Biochemist: What surface does this minibinder cover on TrbB, the Enterobacterales thiol-disulfide isomerase of type-F conjugative pilin assembly?

The target sequence is: MLTHLLTLLLLLVPSVAEAGTLDDIARLEKKKEEMPPSPPAEPAPVWFRLADGRPVNISHWQIVHFLRSDCVHCHRFNPVLKSVAQQTGLNVFVFSFDGMGDAIFPKVVPVSESVVKDFFAELPRATPTDFLINTRTLVTIPLSQGDISEEALKQRLMETFALAVELGVQ

The starting binder is: QIFSKEITEKLKKKFGKAFKEFKKKAGKNPKETKKKLSVAYFKMKVLARFGLKVDEEFKKLLEEYRKLYKKLKKAVQ

This is the structural model for those sequences.
């Protein structure tokens, strides 16, 4: 049933008619195959504090970062992203459009056509672009595109995790 | 700005089409529909914050999603 979990992204969920709902599921399974294996089951909690003080366990969330080695905005953003990832405990998985990394993210995976189609369903294909992925559910959520500040990225994470809790998809 | 007018119109069509399918299935499969709707709704709210110039049509669709989400949340309790 791999083809039935291919994607549960917004593009594919709205596309129940667009390929049948089960194609969204098949795309999720395909993404799982193209990404590195998930960490061992039940990782230690990673607590993220919302604006109201409530802790949220974000251990199943990771950042998926898209870059090009020659991207000026990526060179500005990459240190910001690394700093925020270190402060929050979020792992960063890096795809590269040109198959090359930089000093901040030297180890990258070249993008494939299917990965780009899956992640960039709602966003222009540009760099830097960042998503959150839930490694348990394979749900992907746009996080940021372009060169944003550390403060803006932290605020975006806090708002996104608060919303995930509100909607029961954490 | 992240979104062209063309991309914005494509997104509105995509979420509008999905909403029609969620409405059709809400009575028959409320648990499964709630799961899928929640992800779509989550993405819409996030995209609105990307600096997407949210026009009245998108705001109206977003409100329709919120109403159906609340209805489905109540139905599956």
């Amino acid at each position: 049933m791999l083809t039935h979990l291919l994607t549960l992204l917004l593009l594919l969920v709205p596309s129940v008619a667009e390929a049948g709902t089960l194609d969204d599921i098949a795309r999720l399974e395909k993404k799982k195959e193209e990404m590195p294996p998930s960490p061992p089951a039940e990782p230690a909690p990673v607590w993220f504090r919302l604006a109201d003080g409530r802790p949220v366990n974000i251990s199943h969330w990771q950042i998926v970062h898209f870059l090009r080695s020659d991207c000026v905005h990526c060179h500005r953003f990459n240190p910001v992203l690394k700093s925020v990832a270190q402060q929050t405990g979020l792992n960063v998985f890096v795809f590269s459009f040109d198959g090359m990394g930089d000093a901040i993210f030297p180890k990258v995976v070249p993008v494939s056509e299917s990965v780009v189609k899956d992640f960039f369903a709602e966003l222009p294909r540009a760099t830097p672009t960042d998503f959150l992925i839930n490694t348990r559910t394979l749900v992907t959520i746009p996080l940021s595109q372009g060169d944003i500040s550390e403060e803006a990225l932290k605020q975006r994470l806090m708002e996104t995790f608060a919303l995930a809790v509100e909607l029961g998809v954490q | 700005q992240i979104f062209s007018k063309e991309i914005t119109e494509k997104l509105k069509k995509k979420f509008g089409k999905a909403f029609k399918e969620f409405k059709k299935k809400a009575g028959k499969n409320p648990k499964e529909t709630k799961k899928k709707l929640s992800v779509a709704y989550f993405k819409m709210k996030v995209l609105a914050r990307f600096g997407l110039k949210v026009d009245e049509e998108f705001k109206k669709l977003l409100e329709e999603y919120r109403k159906l989400y609340k209805k489905l949340k109540k139905a599956v309790q």

Structural biologist: It covers a largely hydrophobic patch formed by the target's strand from Val139 to Gln145, the helix from Arg156 to Leu167, and nearby Val169, bordered by a loop carrying Glu122, Leu123 and Pro124. The binder's second helix supplies most of the contact. All structures and binding effects here are computed, not measured.

Biochemist: The first round changes binder Lys43 to Tyr, Leu47 to Lys and Phe50 to Thr. Lys43 pairs with target Glu122 and touches Ile141, Leu47 touches Glu122, and Phe50 lies against Leu123, Pro142 through Gln145, and Arg156. Does the prediction say helps, hurts or neutral?

Structural biologist: Hurts, badly. No reliable bound arrangement emerges. Losing a salt bridge and a broad hydrophobic contact together may be too much, though no single replacement can be blamed.

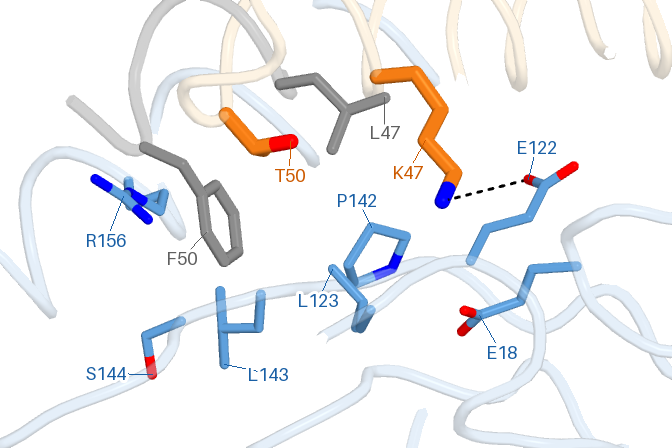
Binder Phe50 to Thr and Leu47 to Lys near target Glu122, Leu123 and Pro142, with old side chains gray, new ones orange and target residues blue. Only one of the repeated predictions is pictured each time, with dashes for its possible hydrogen bonds; the discussion ignores those that don't recur across predictions.

Biochemist: Next is Phe22 to Gln, in the binder's first helix, with no consistent target contact. Is predicted binding stronger or weaker?

Structural biologist: Much weaker. Gln22 makes no steady contact either, yet the binder shifts. The contacts don't explain this; perhaps the ring supports the binder's own fold.

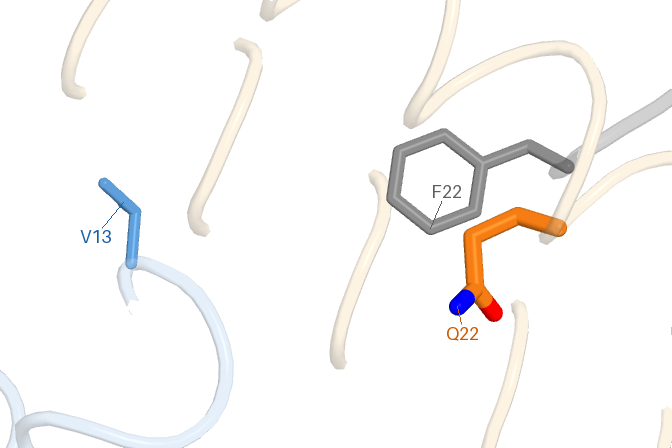
Binder Phe22 to Gln, with target Val13.

Biochemist: Binder Lys45 rests on target Leu163. Does Lys45 to Ser hurt predicted binding?

Structural biologist: No, it is essentially unchanged. Serine only grazes Leu163, and binder Phe50 loses Leu123, so the long lysine seems dispensable. The running best stays.

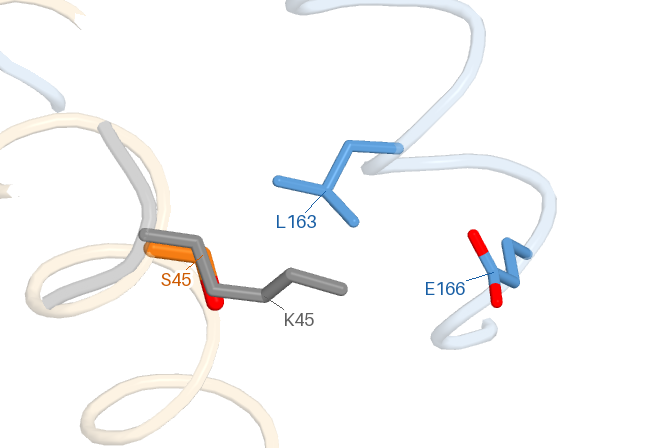
Binder Lys45 to Ser beside target Leu163 and Glu166.

Biochemist: Now Val39 to Ala, Ala40 to Gly and Phe42 to Tyr. Val39 touches target Val139, Ala40 has no regular partner, and Phe42 sits among Ile141, Thr160, Leu163, Ala164, Leu167 and Val169. Does modelled affinity improve?

Structural biologist: No, it drops sharply, with no dependable placement. A hydroxyl may be unwelcome in that greasy pocket, and glycine can loosen a helix, but the causes aren't separable.

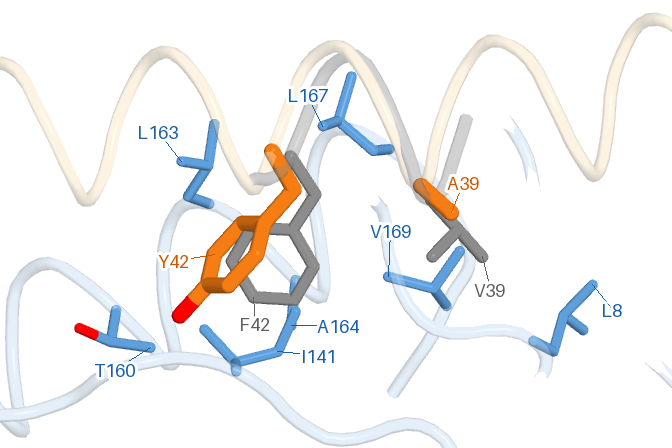
Binder Phe42 to Tyr and Val39 to Ala, laid onto the earlier pose near target Ile141, Leu163 and Val169.

Biochemist: Phe15 to Met, Phe22 to Leu and Lys25 to Val alter first-helix residues with no lasting target contact. Claim: this variant is predicted to beat the running best. Agree?

Structural biologist: Disagree; it comes out far worse. The new residues also stay off the target, but the binder moves. Its Ser38 reaches target Leu167, while Leu11 and Lys43 lose Glu122. Altered packing within the binder could be responsible.

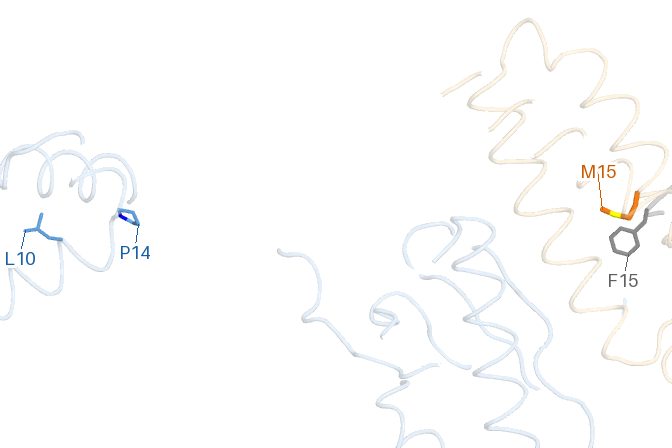
Binder Phe15 to Met, with target Leu10 and Pro14.

Biochemist: Take Phe42 to Leu alone, in the pocket between target Ile141 and the helix bearing Leu163. How does the prediction rate it?

Structural biologist: It helps greatly, and becomes the running best. Leu42 keeps Ile141, Leu163, Ala164 and Val169, giving up Thr160 and Leu167. The binder resettles, with Ser38 hydrogen-bonding to the target's Leu167 backbone and Val39 reaching Val169. A smaller side chain that still fills the pocket probably lets the helix seat better.

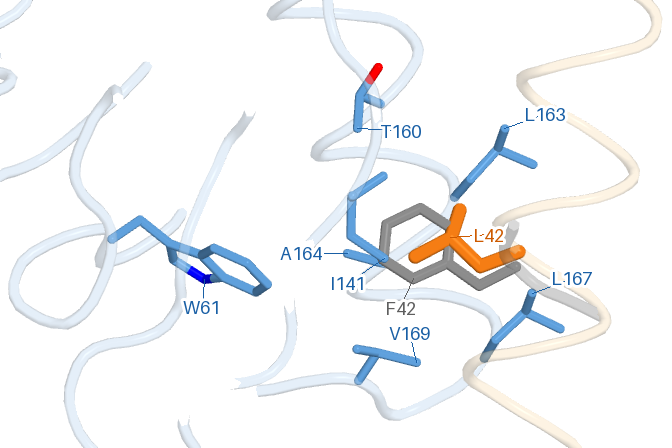
Binder Phe42 to Leu among target Ile141, Leu163, Ala164 and Val169.

Biochemist: On that design come Ile2 to Leu, Tyr41 to Arg and Leu47 to Tyr. The old residues touch target Pro124, Leu167 and Glu122, respectively. Stronger or weaker in the model?

Structural biologist: Far weaker. Leu2 loses its contact, Arg41 keeps Leu167, and Tyr47 hydrogen-bonds to Glu122 and touches Pro142. The binder shifts, Lys43 loses its salt bridge, and Tyr69 leaves target Glu166 and Leu167. Those losses plausibly outweigh the gains.

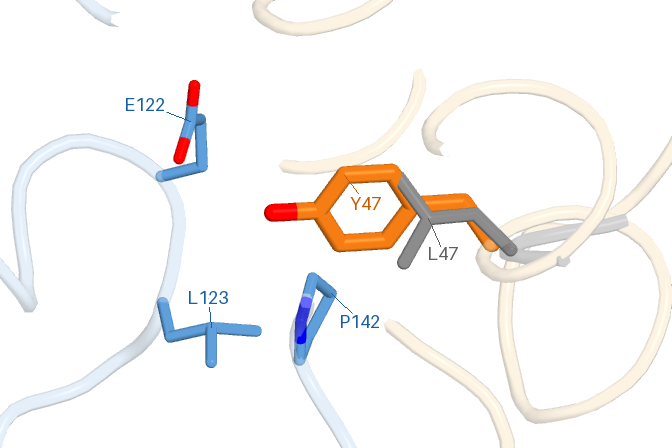
Binder Leu47 to Tyr near target Glu122, Leu123 and Pro142, with the old binder laid onto the new pose.

Biochemist: Next are Lys45 to Thr, Val46 to Ser and Tyr69 to Trp. Lys45 touches target Leu163, Val46 touches Pro142, and Tyr69, in the third helix, meets Leu167 and hydrogen-bonds to the Glu166 backbone. Do they hurt predicted binding?

Structural biologist: No, they help, and all carry forward. Thr45 keeps Leu163, Ser46 only brushes the target, and Trp69 lies against Glu166 and Leu167. Binder Ile7, Lys14 and Tyr41 gain contact with Pro124, Glu122 and Leu163, respectively. Smaller central residues and a broader ring at the edge may fit more snugly, but the credit is shared.

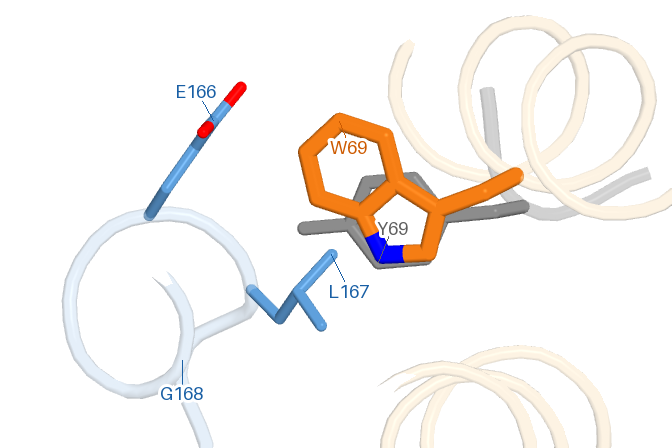
Binder Tyr69 to Trp beside target Glu166 and Leu167.

Biochemist: Consider Lys14 to Tyr, Lys34 to Ile and Leu47 to Lys. Lys14 pairs with target Glu122, Lys34 skims Leu167, and Leu47 touches Glu122, Leu123 and Pro142. Does computed affinity improve?

Structural biologist: No, it falls steeply. Tyr14 touches Glu122 without the charge pairing, and Ile34 has no steady partner. Lys47 forms its own salt bridge to Glu122 and retains Leu123 and Pro142. The contacts hardly explain such a drop, though a charge may sit poorly against those hydrophobic residues.

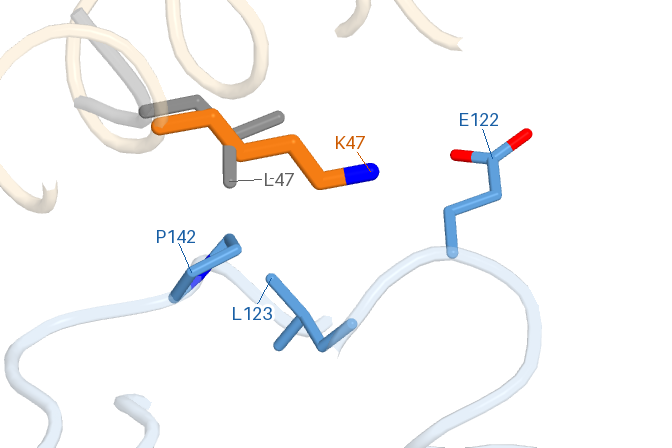
Binder Leu47 to Lys near target Glu122, Leu123 and Pro142.

Biochemist: Then Leu42 to Gly, Phe50 to Gln and Arg66 to Thr. Leu42 fills the pocket by target Ile141, Phe50 covers Leu123 and Pro142 through Gln145, and Arg66 pairs with Glu166. Would you agree the model prefers this to the running best?

Structural biologist: No, it fares far worse, and finds no convincing docked position. Emptying one hydrophobic site while making the other polar is the likely cause, though neither is isolated.

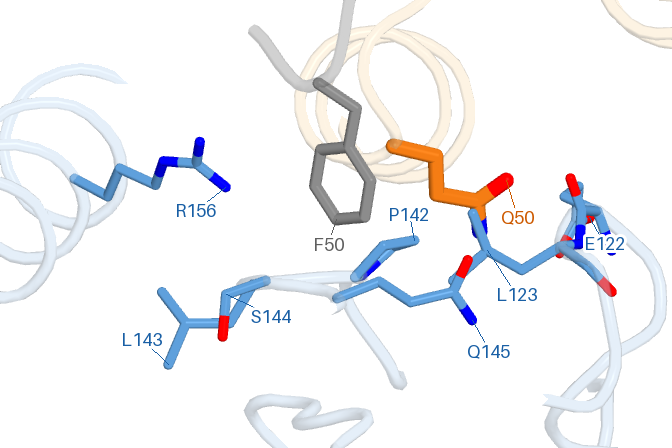
Binder Phe50 to Gln, laid onto the earlier pose near target Leu123 and Pro142 through Gln145.

Biochemist: Binder Ile7 leans on target Pro124. Is Ile7 to Leu predicted to help, hurt or be neutral?

Structural biologist: Neutral. Leucine makes the same contact, so either shape seems adequate. Ile7 stays.

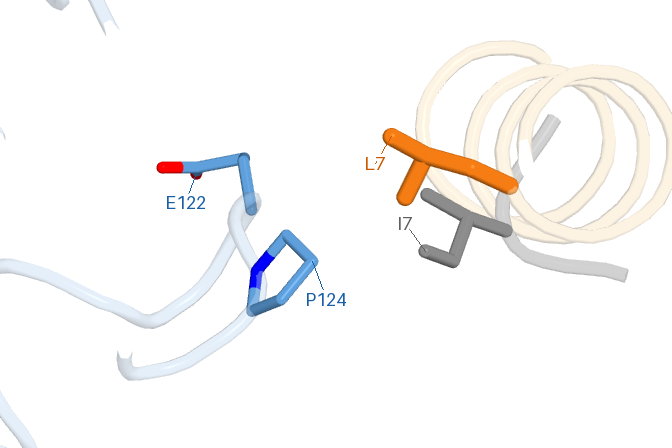
Binder Ile7 to Leu near target Glu122 and Pro124.

Biochemist: Binder Arg49 forms a salt bridge with target Glu159 and a hydrogen bond with Thr160. With Arg49 to Phe, is expected binding stronger or weaker?

Structural biologist: Weaker. The ring lies against Arg156 and Glu159 with neither polar bond. A bulky hydrophobic group probably suits this charged stretch poorly.

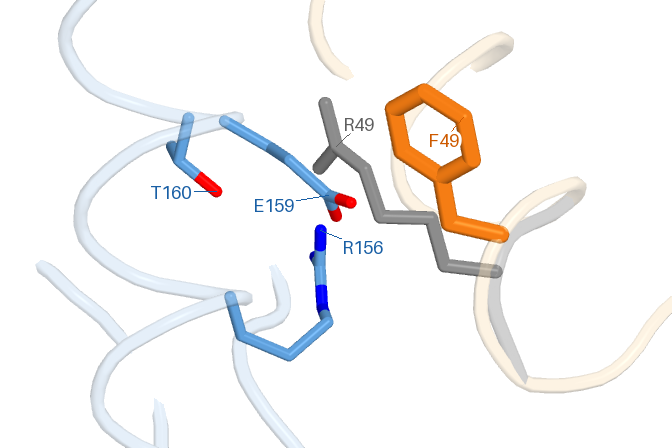
Binder Arg49 to Phe beside target Arg156, Glu159 and Thr160.

Biochemist: Now Lys43 to His, Arg49 to Met and Phe50 to Tyr. Lys43 here only brushes target Glu122 and the strand, Arg49 bonds to Glu159 and Thr160, and Phe50 covers Leu123 and the strand. Does the set hurt in the prediction?

Structural biologist: Yes, severely. His43 hydrogen-bonds to Glu122, and Tyr50 adds hydrogen bonds to the backbone of target Asp130, Leu143 and Ser144. Met49 makes only glancing contact, while binder Tyr41 loses Leu163 and Leu47 loses Glu122. The new bonds may not repay the cost of stripping water from polar groups.

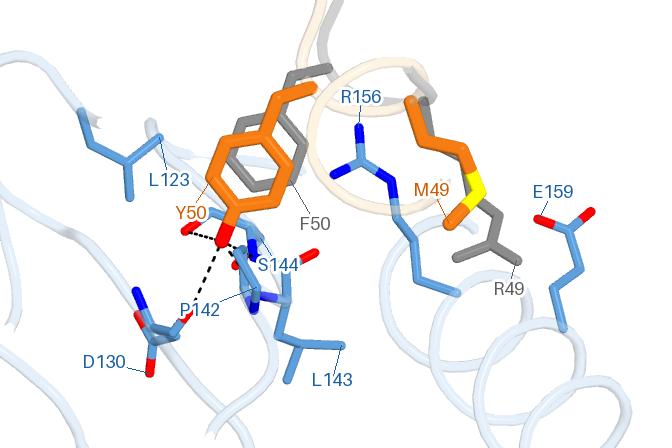
Binder Phe50 to Tyr and Arg49 to Met near target Asp130, Leu143, Ser144 and Glu159.

Biochemist: Binder Ser38 hydrogen-bonds to the backbone of target Leu167. Does Ser38 to Leu raise predicted affinity?

Structural biologist: No, it drops a long way. Leu38 touches Leu167 and Val169 but cannot make that bond. Binder Ser46 gains a hydrogen bond to the Pro142 backbone, while Leu42 trades Ala164 for Leu167. The end of the target helix seems to prefer a small polar partner.

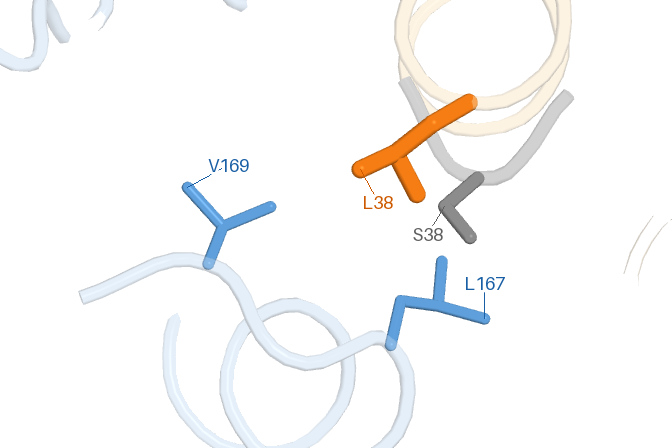
Binder Ser38 to Leu beside target Leu167 and Val169.

Biochemist: Binder Phe50 lies over target Leu123 and Pro142 through Gln145. Claim: Phe50 to Met beats the running best in the model. Agree?

Structural biologist: Agree, it is predicted to bind better, and is kept. Met50 touches the same residues, so the contacts alone don't explain the gain. A flexible hydrophobic chain may follow the strand better than a rigid ring.

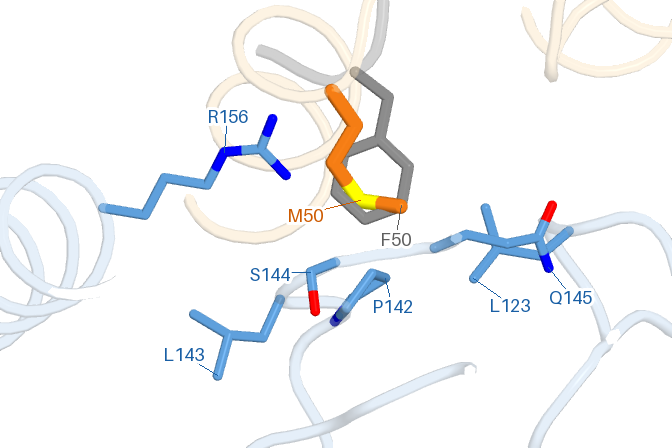
Binder Phe50 to Met against target Leu123 and Pro142 through Gln145.

Biochemist: Next come Ile2 to Glu, Lys34 to Leu and Lys53 to Leu. Ile2 touches target Pro124 and Gln145, Lys34 grazes Leu167, and Lys53 has no regular partner. What is the predicted effect?

Structural biologist: It hurts. None of the new residues holds a contact, though binder Phe3 gains Pro124. Losing the hydrophobic contact at position 2 may contribute, as may exposing leucines to water.

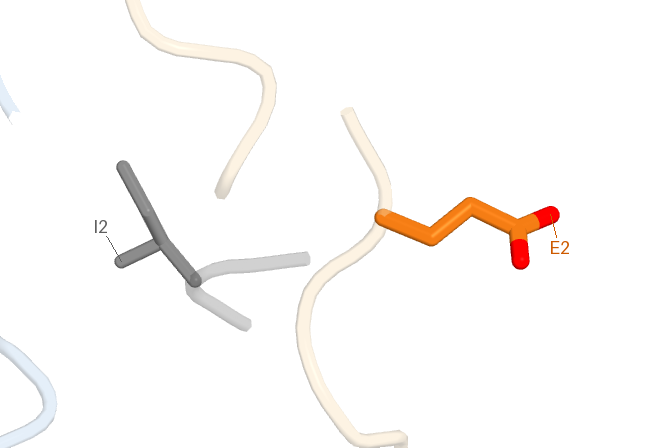
Binder Ile2 to Glu, with the old binder laid onto the new pose and no target residue close enough to draw.

Biochemist: What about Arg49 to Ser, at the residue bonding to target Glu159 and Thr160? Stronger or weaker, as modelled?

Structural biologist: Neither; about equal, so Arg49 stays. Ser49 instead hydrogen-bonds through its backbone to target Arg156. The salt bridge appears optional, suggesting that phenylalanine's trouble is its bulk or greasiness.

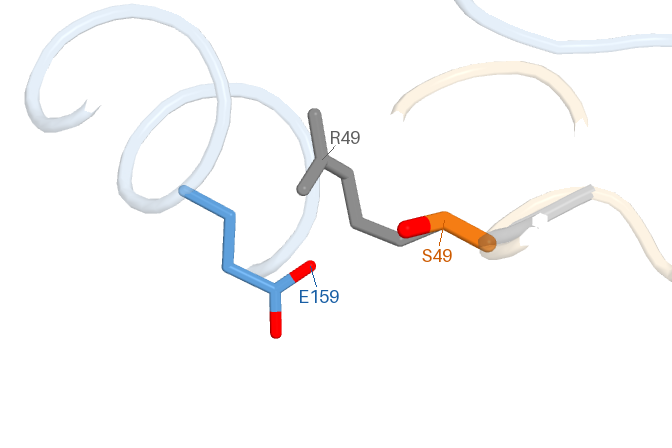
Binder Arg49 to Ser near target Glu159, with the old binder laid onto the new pose.

Biochemist: Binder Arg66 pairs with target Glu166. Does Arg66 to Gln hurt predicted binding?

Structural biologist: No, it is essentially unchanged, although Gln66 has no steady contact. Water probably competes with this peripheral salt bridge. Arg66 is retained.

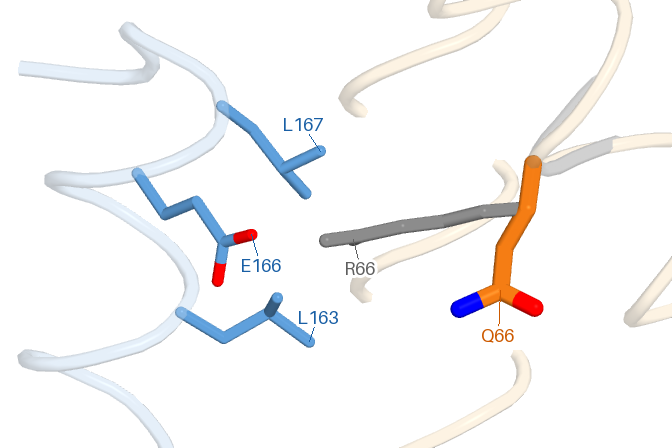
Binder Arg66 to Gln near target Leu163, Glu166 and Leu167.

Biochemist: Which design is best overall?

Structural biologist: The one carrying Phe42 to Leu, Lys45 to Thr, Val46 to Ser, Phe50 to Met and Tyr69 to Trp. It is predicted to bind far better than the start, with a confidently modelled interface.

Its sequence is: QIFSKEITEKLKKKFGKAFKEFKKKAGKNPKETKKKLSVAYLKMTSLARMGLKVDEEFKKLLEEYRKLWKKLKKAVQ

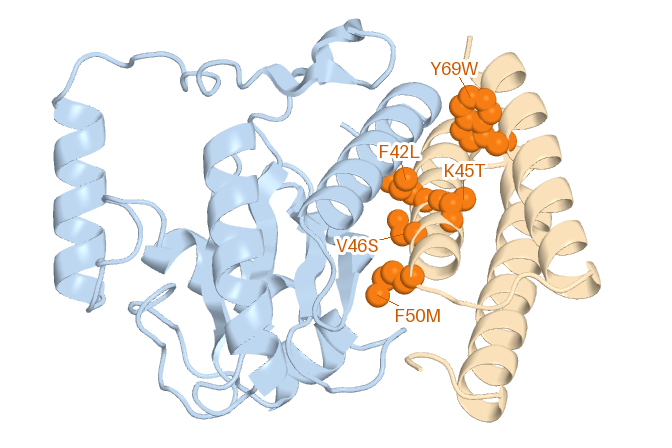
The final complex, with the target pale blue, the binder pale orange and side chains that differ from the start as orange spheres.

Biochemist: So what does this target want from a binder?

Structural biologist: The predictions favor moderately sized hydrophobic side chains at the center: binder Leu42 between target Ile141 and Leu163, and Met50 over Leu123 and the strand. They favor a small hydrogen-bonding residue at binder position 38 and, as a group, Thr45, Ser46 and Trp69. Binder Ile2, Ile7 and Leu47 cover the target loop, with Lys14 and Lys43 pairing with its Glu122, whereas the salt bridges from Arg49 and Arg66 each look expendable.

They disfavor leucine at binder position 38, phenylalanine at 49, and glutamine in place of Phe22, even though that residue has no steady target contact. Every variant with a polar side chain at 42 or 50 also fares much worse, though always alongside other replacements. Here, the fit of the hydrophobic center seems to matter more than added polar bonds.